Q: What stands out at this site on the PepSY-like domain-containing protein from Pricia antarctica, a putative beta-lactamase-inhibitor-like protein?

A: A loop glutamine that both chains of the antibody Fv reach. Every structure and binding outcome here is computed rather than measured.

Q: The target is: MNARTMLKYGLASMLYKAVSWKQKLPCRAVIKSFNKKFPKAKYTSWQRMAGTVWEAAFLWQDKEHTALFDESGLWLETHTYMPLGNVPIAVRESFRNENTPEALVKVFQLKTPQGTYYEFQIYKGQDPLKMGYDAQGKRIENSIL

The starting Fv is: VH: QVQLVQSGAEVKKPGSSVKVSCKASGGFSSMFTMSWVRQAPGQGLEWMGWIIQENGKTNYAQKFQGRVIITADESSNTAYMELNSLKSEDTAVYYCAKRGAVSRDLYLGLTQKRKEIWGQGTMVTVSS VL: DIVLTQTPLSLPVSLGDQASISCRSSQSLLDSDGNTRLHWYLQKPGQSPKLLIYKVSNRASGVPDRFSGSGSGTDFTLKISRVEAEDLGVYFCSQDLYDSPNTFGAGTKLELK

Structure prediction before any mutation:
């Protein structure tokens, strides 16, 4: 279940959103690639991102995900919401060494062709910030993009 | 692309209240801070306060403390600024500004470059 | 509140001129995280303000490289190497130190002679 979205808006609200808002859909190549990578995904909704990237938001294996594809259907990355307790201890310790606990808003597991990473979303005053770590807790200083 | 669209111009009498809306379009990311800034005719910019959309935490300029209420409605992606007990010196254009307007980038999405988008402004005229 | 004092208040130029605008803060804008939180905005006639430079010297997305910012401590400068017609308007410096109310300078109007 897309825990944050479904708990916030409920399943009926998710279905209403998907049906009522006349979602633009990507081309068949993207949909085919998505269905191959995430078989039996539920409640999928699509959004065109900046540039030529498509984002799918969906429930798969009882977890909330988003996944990015280019226009040709190439999978780019998958973001999975993750309770802090499920984050590797090395990563949690690295975050704690750099930040106070109350700065944390949420954390996601990011799967990419280059590996698995963890993205922490925090606020420092009025600044929204994203902080990334690899699975061993090493800070990622620059955007890979 | 993200845009901020504000509610239309308003004419108000002294002692009344105004509530200006600011709707974000083009994305449903909840990670942003919305600020409110006003500009009296022929004058400079004056910061009123901000709200963290995700948790509702606010910070108000001392001058407006007790008269301003900044709120956000996540379900409609709309922020509001309410200014009470209006006076003629509250006549101004009121702007909303979104900090951290993050498009999800390819790979990781860890861009921390500051992005700031402003609404078109809402003229509020206070006259008797 | 932190006072930002801009000079000059009006800056007449010809197209192609170099322009320089100063902003002086009543106190240091260096935050505990090592960032100096001084920013520059341009408000073109009839438009909303637009971020040009953040944290002293970082150009915002889409800002041409003819704009540069410098300074430290309490003294800051915005430079335009070759003024173009689209650069005309009012320039504001701004600060947003984490524990202080945000403030703006009074503005500098860049206008044709």
């Amino acid at each position: 279940m897309n825990a944050r979205t479904m708990l916030k808006y409920g399943l009926a609200s998710m279905l209403y959103k998907a049906v009522s808002w006349k979602q633009k859909l990507p081309c068949r190549a993207v949909i085919k690639s998505f269905n191959k990578k995430f078989p039996k995904a539920k409640y999928t909704s699509w959004q065109r991102m900046a540039g030529t990237v498509w984002e799918a938001a969906f429930l798969w294996q009882d977890k909330e995900h988003t996944a990015l594809f280019d226009e040709s259907g190439l999978w780019l990355e998958t973001h999975t919401y993750m309770p802090l307790g499920n984050v590797p201890i090395a990563v949690r310790e690295s975050f704690r060494n750099e930040n106070t606990p109350e700065a944390l808003v949420k954390v996601f597991q990011l799967k990419t062709p280059q590996g698995t990473y963890y993205e922490f979303q925090i606020y420092k005053g009025q600044d929204p910030l994203k902080m990334g770590y690899d699975a061993q807790g090493k800070r990622i200083e620059n955007s890979i993009l | 692309q993200v845009q901020l669209v504000q509610s239309g111009a308003e004419v108000k009498k002294p002692g009344s209240s105004v509530k200006v809306s600011c709707k974000a379009s083009g994305g449903f990311s909840s990670m942003f801070t919305m600020s409110w800034v006003r500009q009296a005719p022929g004058q400079g910019l004056e910061w009123m306060g901000w709200i963290i959309q995700e948790n509702g935490k606010t910070n108000y300029a001392q001058k407006f403390q007790g008269r301003v209420i900044i709120t956000a409605d996540e379900s409609s992606n709309t922020a509001y600024m309410e200014l009470n007990s209006l006076k003629s010196e509250d006549t101004a254009v009121y702007y909303c500004a979104k900090r951290g307007a993050v498009s999800r980038d390819l790979y990781l999405g860890l861009t921390q470059k500051r992005k700031e988008i402003w609404g078109q402004g809402t003229m509020v005229t206070v006259s008797s | 509140d932190i006072v930002l004092t801009q000079t000059p208040l009006s800056l007449p130029v010809s197209l192609g001129d170099q322009a320089s605008i100063s902003c002086r803060s009543s106190q240091s804008l260096l935050d505990s995280d090592g960032n100096t939180r001084l920013h520059w905005y341009l408000q073109k006639p009839g438009q909303s303000p637009k971020l040009l430079i953040y944290k002293v010297s970082n150009r915002a997305s889409g800002v041409p490289d003819r704009f540069s910012g410098s300074g430290s401590g309490t003294d800051f400068t915005l430079k335009i190497s070759r003024v173009e017609a689209e650069d005309l308007g009012v320039y504001f410096c701004s600060q947003d130190l984490y524990d202080s109310p945000n403030t703006f300078g009074a503005g500098t109007k860049l206008e044709l002679k």

With each chain numbered sequentially, how do they meet?

A: That glutamine, target Gln126, hydrogen-bonds to VH Thr33 and VL Asn102. Its neighbour Asp127 forms salt bridges with VH Arg99 and VL Arg37, while CDR-H3 stretches across the target's strands.

Q: What's the binding verdict on VH methionine 31 to serine?

A: Unfavorable: much weaker predicted binding. Met31, in CDR-H1, rests against target Gln121, Ile122, Tyr123, Pro128 and Lys130. The candidate has no reliable placement, probably because serine is too small and polar to cover that patch.

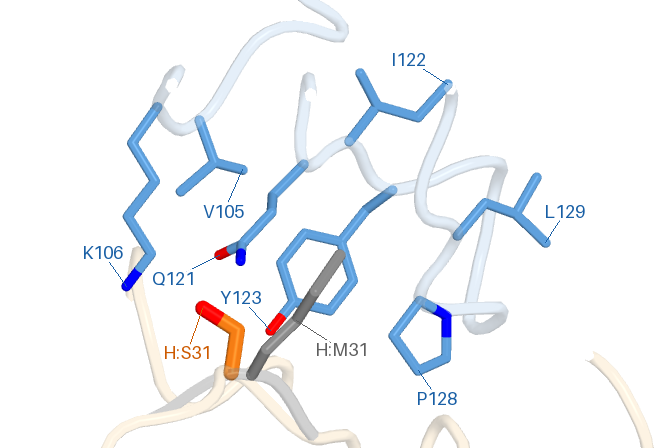
VH methionine 31 (gray) to serine (orange), overlaid on the earlier pose, with target residues including Gln121, Tyr123 and Pro128 in blue. Here and below, any dashes link polar atoms that lie close in one sampled model; a bond that most other predictions lack is treated as absent in the text.

Q: Is VH serine 30 to histidine harmful or helpful?

A: Neither, the predictions suggest. Serine grazes target Arg4 and Tyr123, and histidine only grazes Tyr123. The pose shifts, but the incumbent stays.

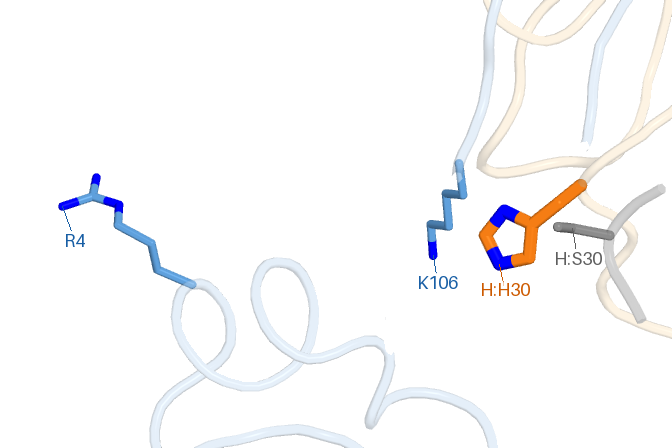
VH serine 30 to histidine, with target Arg4 and Lys106.

Q: Would VH valine 102 to glutamine be expected to raise or lower binding?

A: Raise it, most likely. In CDR-H3, valine makes no lasting contact, while glutamine brushes target Lys130 and VH Ala101 settles against target Pro128. The benefit may be indirect, through the loop's position. This candidate becomes the incumbent.

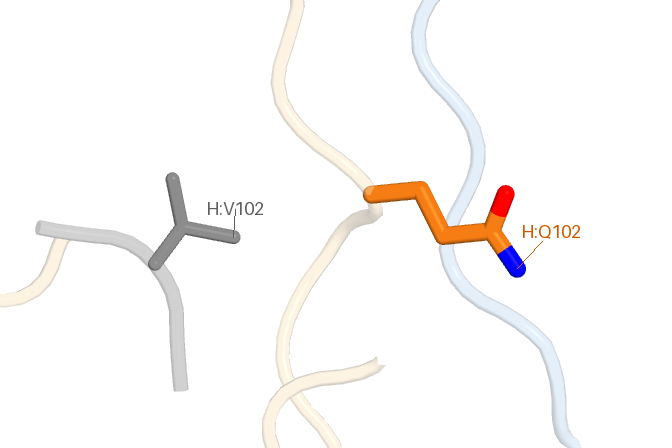
VH valine 102 to glutamine, the old binder overlaid on the new pose, with no target residue close enough to draw.

Q: Is VH methionine 31 to leucine harmful or helpful to the complex?

A: Harmful, as modelled. Leucine keeps target Gln121, Ile122 and Tyr123 but trades Pro128, Leu129 and Lys130 for Val105 and Lys106. VL Asp33 gains a salt bridge to target Lys124, which doesn't compensate. Methionine's unbranched reach seems to matter beyond hydrophobicity.

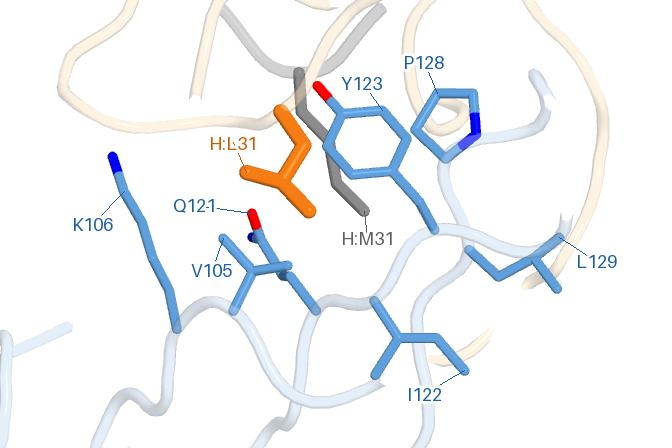
VH methionine 31 to leucine, with target Val105, Lys106, Tyr123 and Pro128.

Q: Does binding rise with VH phenylalanine 32 to leucine, VH glutamine 112 to tyrosine and VL tyrosine 98 to glutamate together?

A: No, it is predicted to fall sharply, with no dependable pose. In the incumbent, Phe32 makes a backbone hydrogen bond to target Tyr123, Tyr98 leans on target Lys124, and Gln112 has no stable partner. The blame can't be divided.

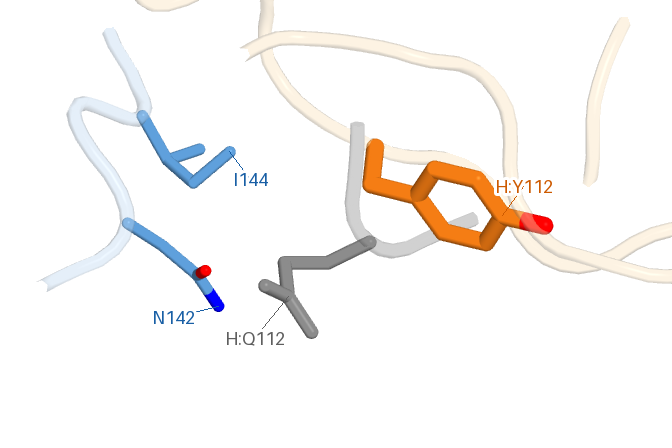
VH glutamine 112 to tyrosine, overlaid on the earlier pose, with target Asn142 and Ile144.

Q: Does VL aspartate 99 to serine improve recognition of the target?

A: No; predicted recognition is about the same. Neither residue holds the target from this CDR-L3 position, and the change is dropped.

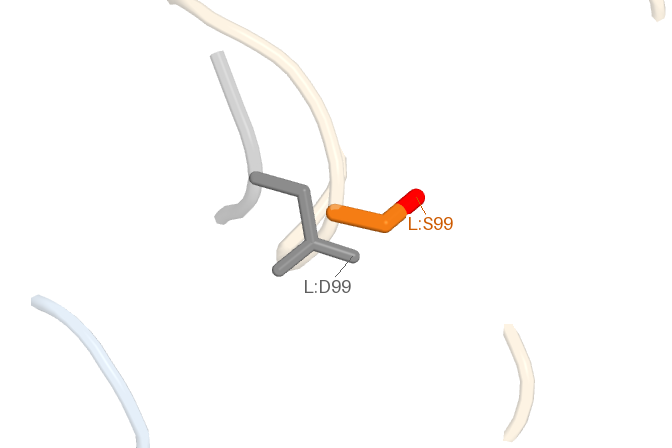
VL aspartate 99 to serine, with no target residue close enough to draw.

Q: What's the verdict on VH alanine 101 to tryptophan?

A: Unfavorable: weaker computed binding. Alanine sits against target Pro128 and Lys130. Tryptophan adds Gln121 and Leu129, but the pose moves and VH Met31 loses target Leu129 and Lys130. The large ring probably competes with methionine for space.

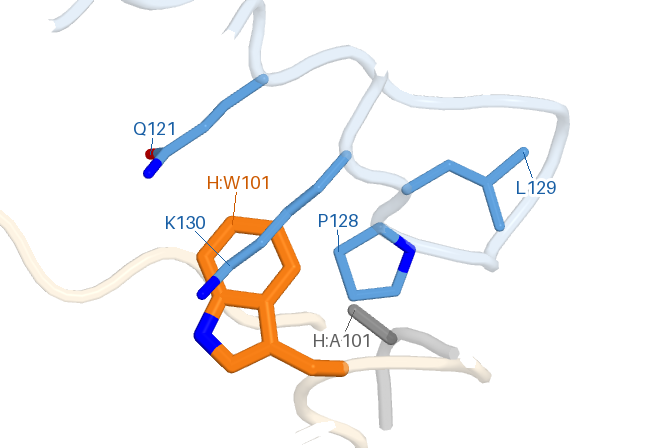
VH alanine 101 to tryptophan, with target Gln121, Pro128, Leu129 and Lys130.

Q: In VH, are leucine 106 to proline, threonine 111 to tryptophan and glutamine 112 to glycine together harmful or helpful?

A: Helpful, the predictions suggest. Where Thr111 had no steady partner, tryptophan lies against target Leu110, Glu119, Gly132 and Ile140 and hydrogen-bonds to Glu119, plausibly suiting a patch with both greasy and acidic groups. Leu106 only skimmed target Glu77, whereas proline nestles against Leu68, Leu76 and Glu77. Gly112, replacing an unengaged glutamine, brushes target Ser143. The pose shifts, and VH Arg104 gains a salt bridge to target Glu77. No change can be credited alone, and all three enter the incumbent.

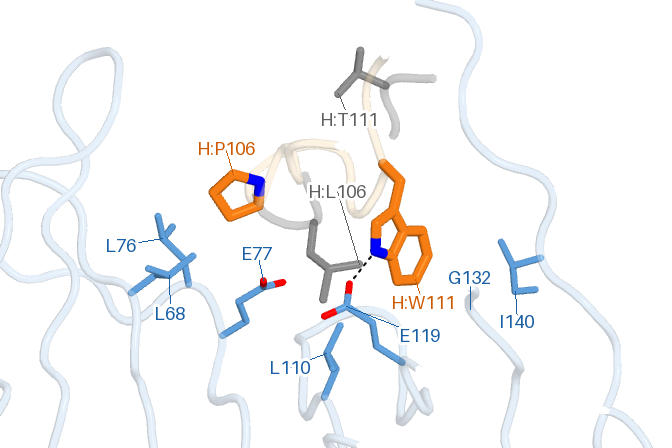
VH threonine 111 to tryptophan and leucine 106 to proline, the old binder overlaid on the new pose, with target Leu76, Glu77, Glu119 and Ile140.

Q: Would VH arginine 114 to methionine be expected to raise or lower binding?

A: Raise it greatly, most likely. Arginine touches target Leu129 and forms a salt bridge with Asp127; methionine instead lies against Asp127 and Pro128. VH Arg99 gains a hydrogen bond to target Gln126, and VH Ser103 gains one to target Lys130 as VH Gln102 lets go of it. Asp127 already has arginine partners, so a nonpolar neighbour may serve better than another charge. This is the new incumbent.

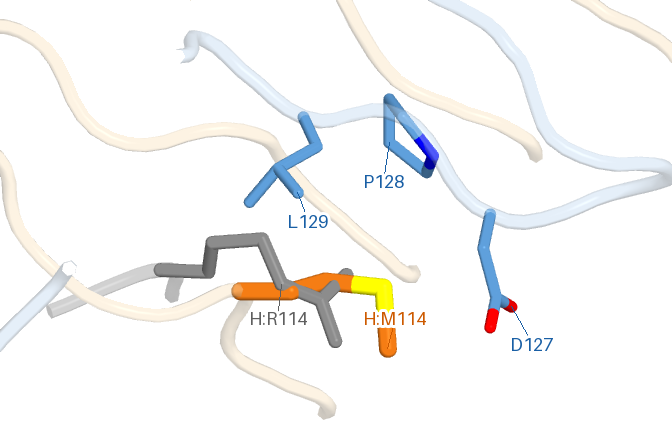
VH arginine 114 to methionine, with target Asp127, Pro128 and Leu129.

Q: Is VH arginine 104 to glutamine harmful or helpful to the complex?

A: Very harmful, as modelled. The salt bridge to target Glu77 disappears, and the residue hydrogen-bonds to target Lys130 and Arg139 in a shifted pose. VH Arg99 and Ser103 lose their hydrogen bonds. The positive charge probably helps position the loop.

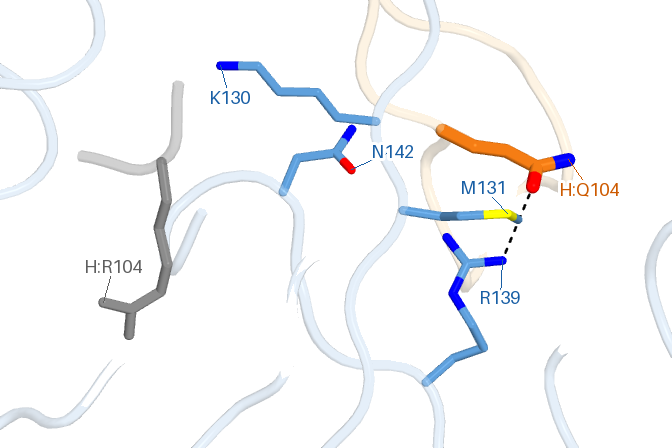
VH arginine 104 to glutamine, the old binder overlaid on the new pose, with target Lys130 and Arg139.

Q: Does binding rise after VH serine 103 to histidine?

A: No, it is predicted to fall. Histidine keeps the hydrogen bond to target Lys130 and reaches target Met49, but VH Gly112 and Lys113 lose target Asn142, and VH Leu110 loses target Leu145. The extra bulk may disturb the rest of the loop.

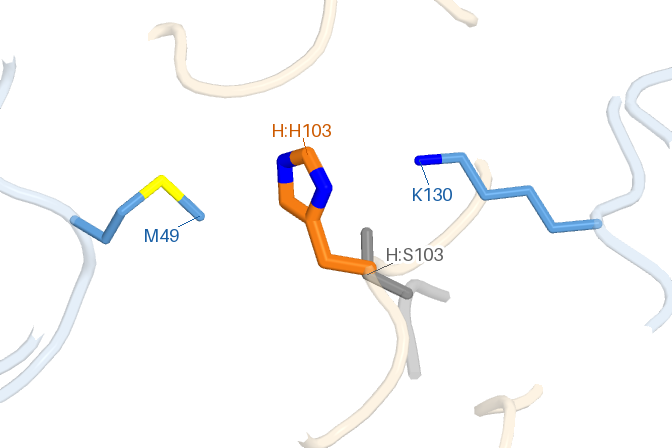
VH serine 103 to histidine, with target Met49 and Lys130.

Q: Does VH serine 30 to glutamine improve recognition?

A: No, predicted recognition worsens greatly. Both residues skim target Tyr123, and glutamine also skims Lys8. VH Arg99 and Ser103 again lose their hydrogen bonds, but the local contacts don't explain why, particularly as histidine was tolerated in the starting design.

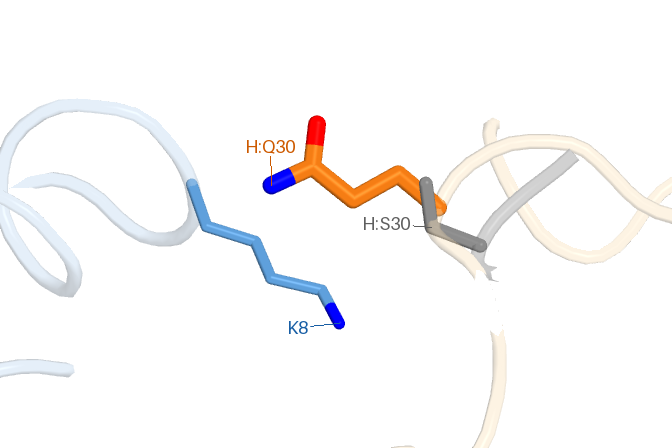
VH serine 30 to glutamine, with target Lys8.

Q: What's the verdict on combining VH methionine 31 to alanine, tryptophan 111 to serine and glycine 112 to glutamate?

A: Unfavorable: much weaker predicted binding, and no trustworthy pose. The candidate removes the large side chains covering the target's Tyr123 and Glu119 patches, and replaces a glycine whose backbone bonds to target Asn142. Shrinking Met31 was costly before, so Trp111's share is unknown.

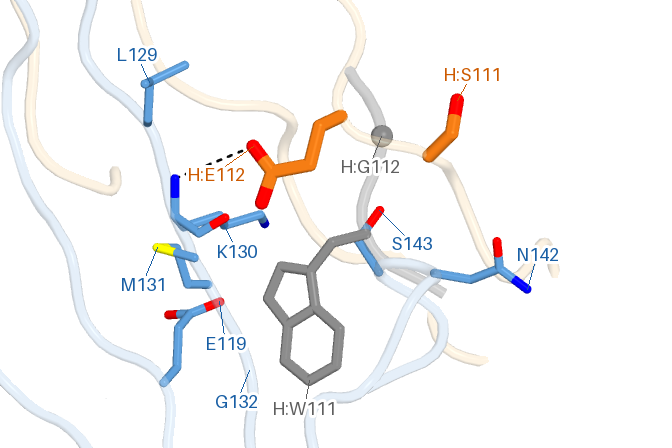
VH tryptophan 111 to serine and glycine 112 to glutamate, with target Glu119, Lys130, Gly132 and Asn142.

Q: Is VH leucine 108 to tyrosine harmful or helpful?

A: Harmful, the predictions suggest. Leucine by now only brushes target Leu145, and tyrosine finds no lasting partner. So small a difference in contact hardly explains the loss.

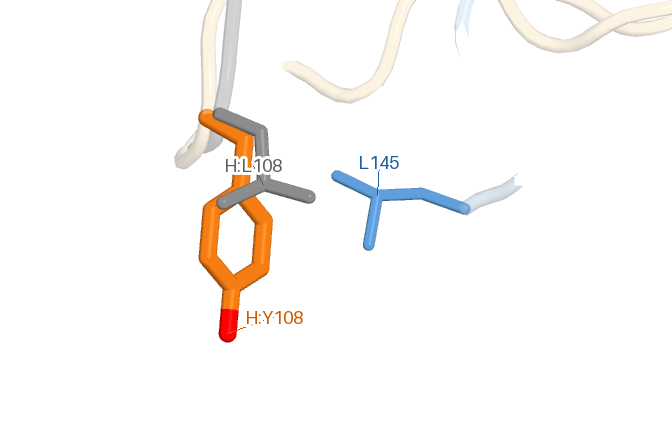
VH leucine 108 to tyrosine, with target Leu145.

Q: Would VH glutamine 102 to histidine, VH proline 106 to isoleucine and VL arginine 37 to lysine together be expected to raise or lower binding?

A: Lower it greatly, most likely. Histidine grazes target Lys130 as glutamine did, and lysine keeps the salt bridge to target Asp127. Isoleucine only skims target Glu77, where proline sat snugly. The pose shifts, and VH Arg99 and Ser103 lose their hydrogen bonds. Losing proline's rigidity may contribute, but no change is isolated.

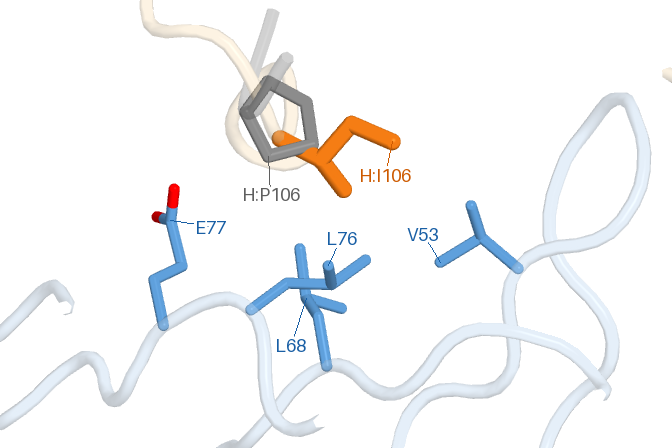
VH proline 106 to isoleucine, with target Val53, Leu68, Leu76 and Glu77.

Q: Which design comes out best?

A: The one carrying VH Gln102, Pro106, Trp111, Gly112 and Met114. It has a confidently modelled interface and is predicted to bind far better than the start.

Its sequence is: VH: QVQLVQSGAEVKKPGSSVKVSCKASGGFSSMFTMSWVRQAPGQGLEWMGWIIQENGKTNYAQKFQGRVIITADESSNTAYMELNSLKSEDTAVYYCAKRGAQSRDPYLGLWGKMKEIWGQGTMVTVSS VL: DIVLTQTPLSLPVSLGDQASISCRSSQSLLDSDGNTRLHWYLQKPGQSPKLLIYKVSNRASGVPDRFSGSGSGTDFTLKISRVEAEDLGVYFCSQDLYDSPNTFGAGTKLELK

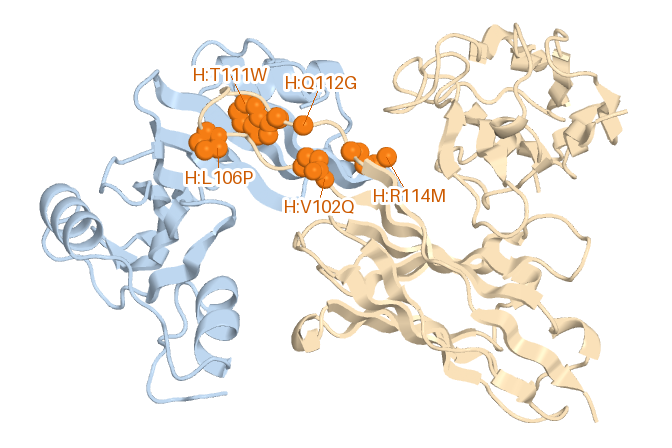
The final complex, target pale blue and binder pale orange, with side chains that differ from the start as orange spheres.

Q: What does this target want from a binder?

A: The predictions favor nonpolar cover around target Pro128: long, flexible methionines at VH 31 and 114, with a small alanine at VH 101. They favor arginine at VH 104 for target Glu77, and a small hydrogen-bonding serine at VH 103 for target Lys130. The best design also keeps polar partners around target Gln126, with VH Arg99 and VL Arg37 facing target Asp127.

Glutamine is preferred to valine at VH 102. VH Pro106, Trp111 and Gly112 are supported as a set, with the tryptophan covering the strands around target Glu119 and Ile140.

The predictions argue against shortening or branching VH Met31, neutralizing VH Arg104, adding bulk at VH 101 or 103, and placing glutamine at VH 30 or tyrosine at VH 108. A larger side chain can gain contacts of its own while costing the rest of the binder more.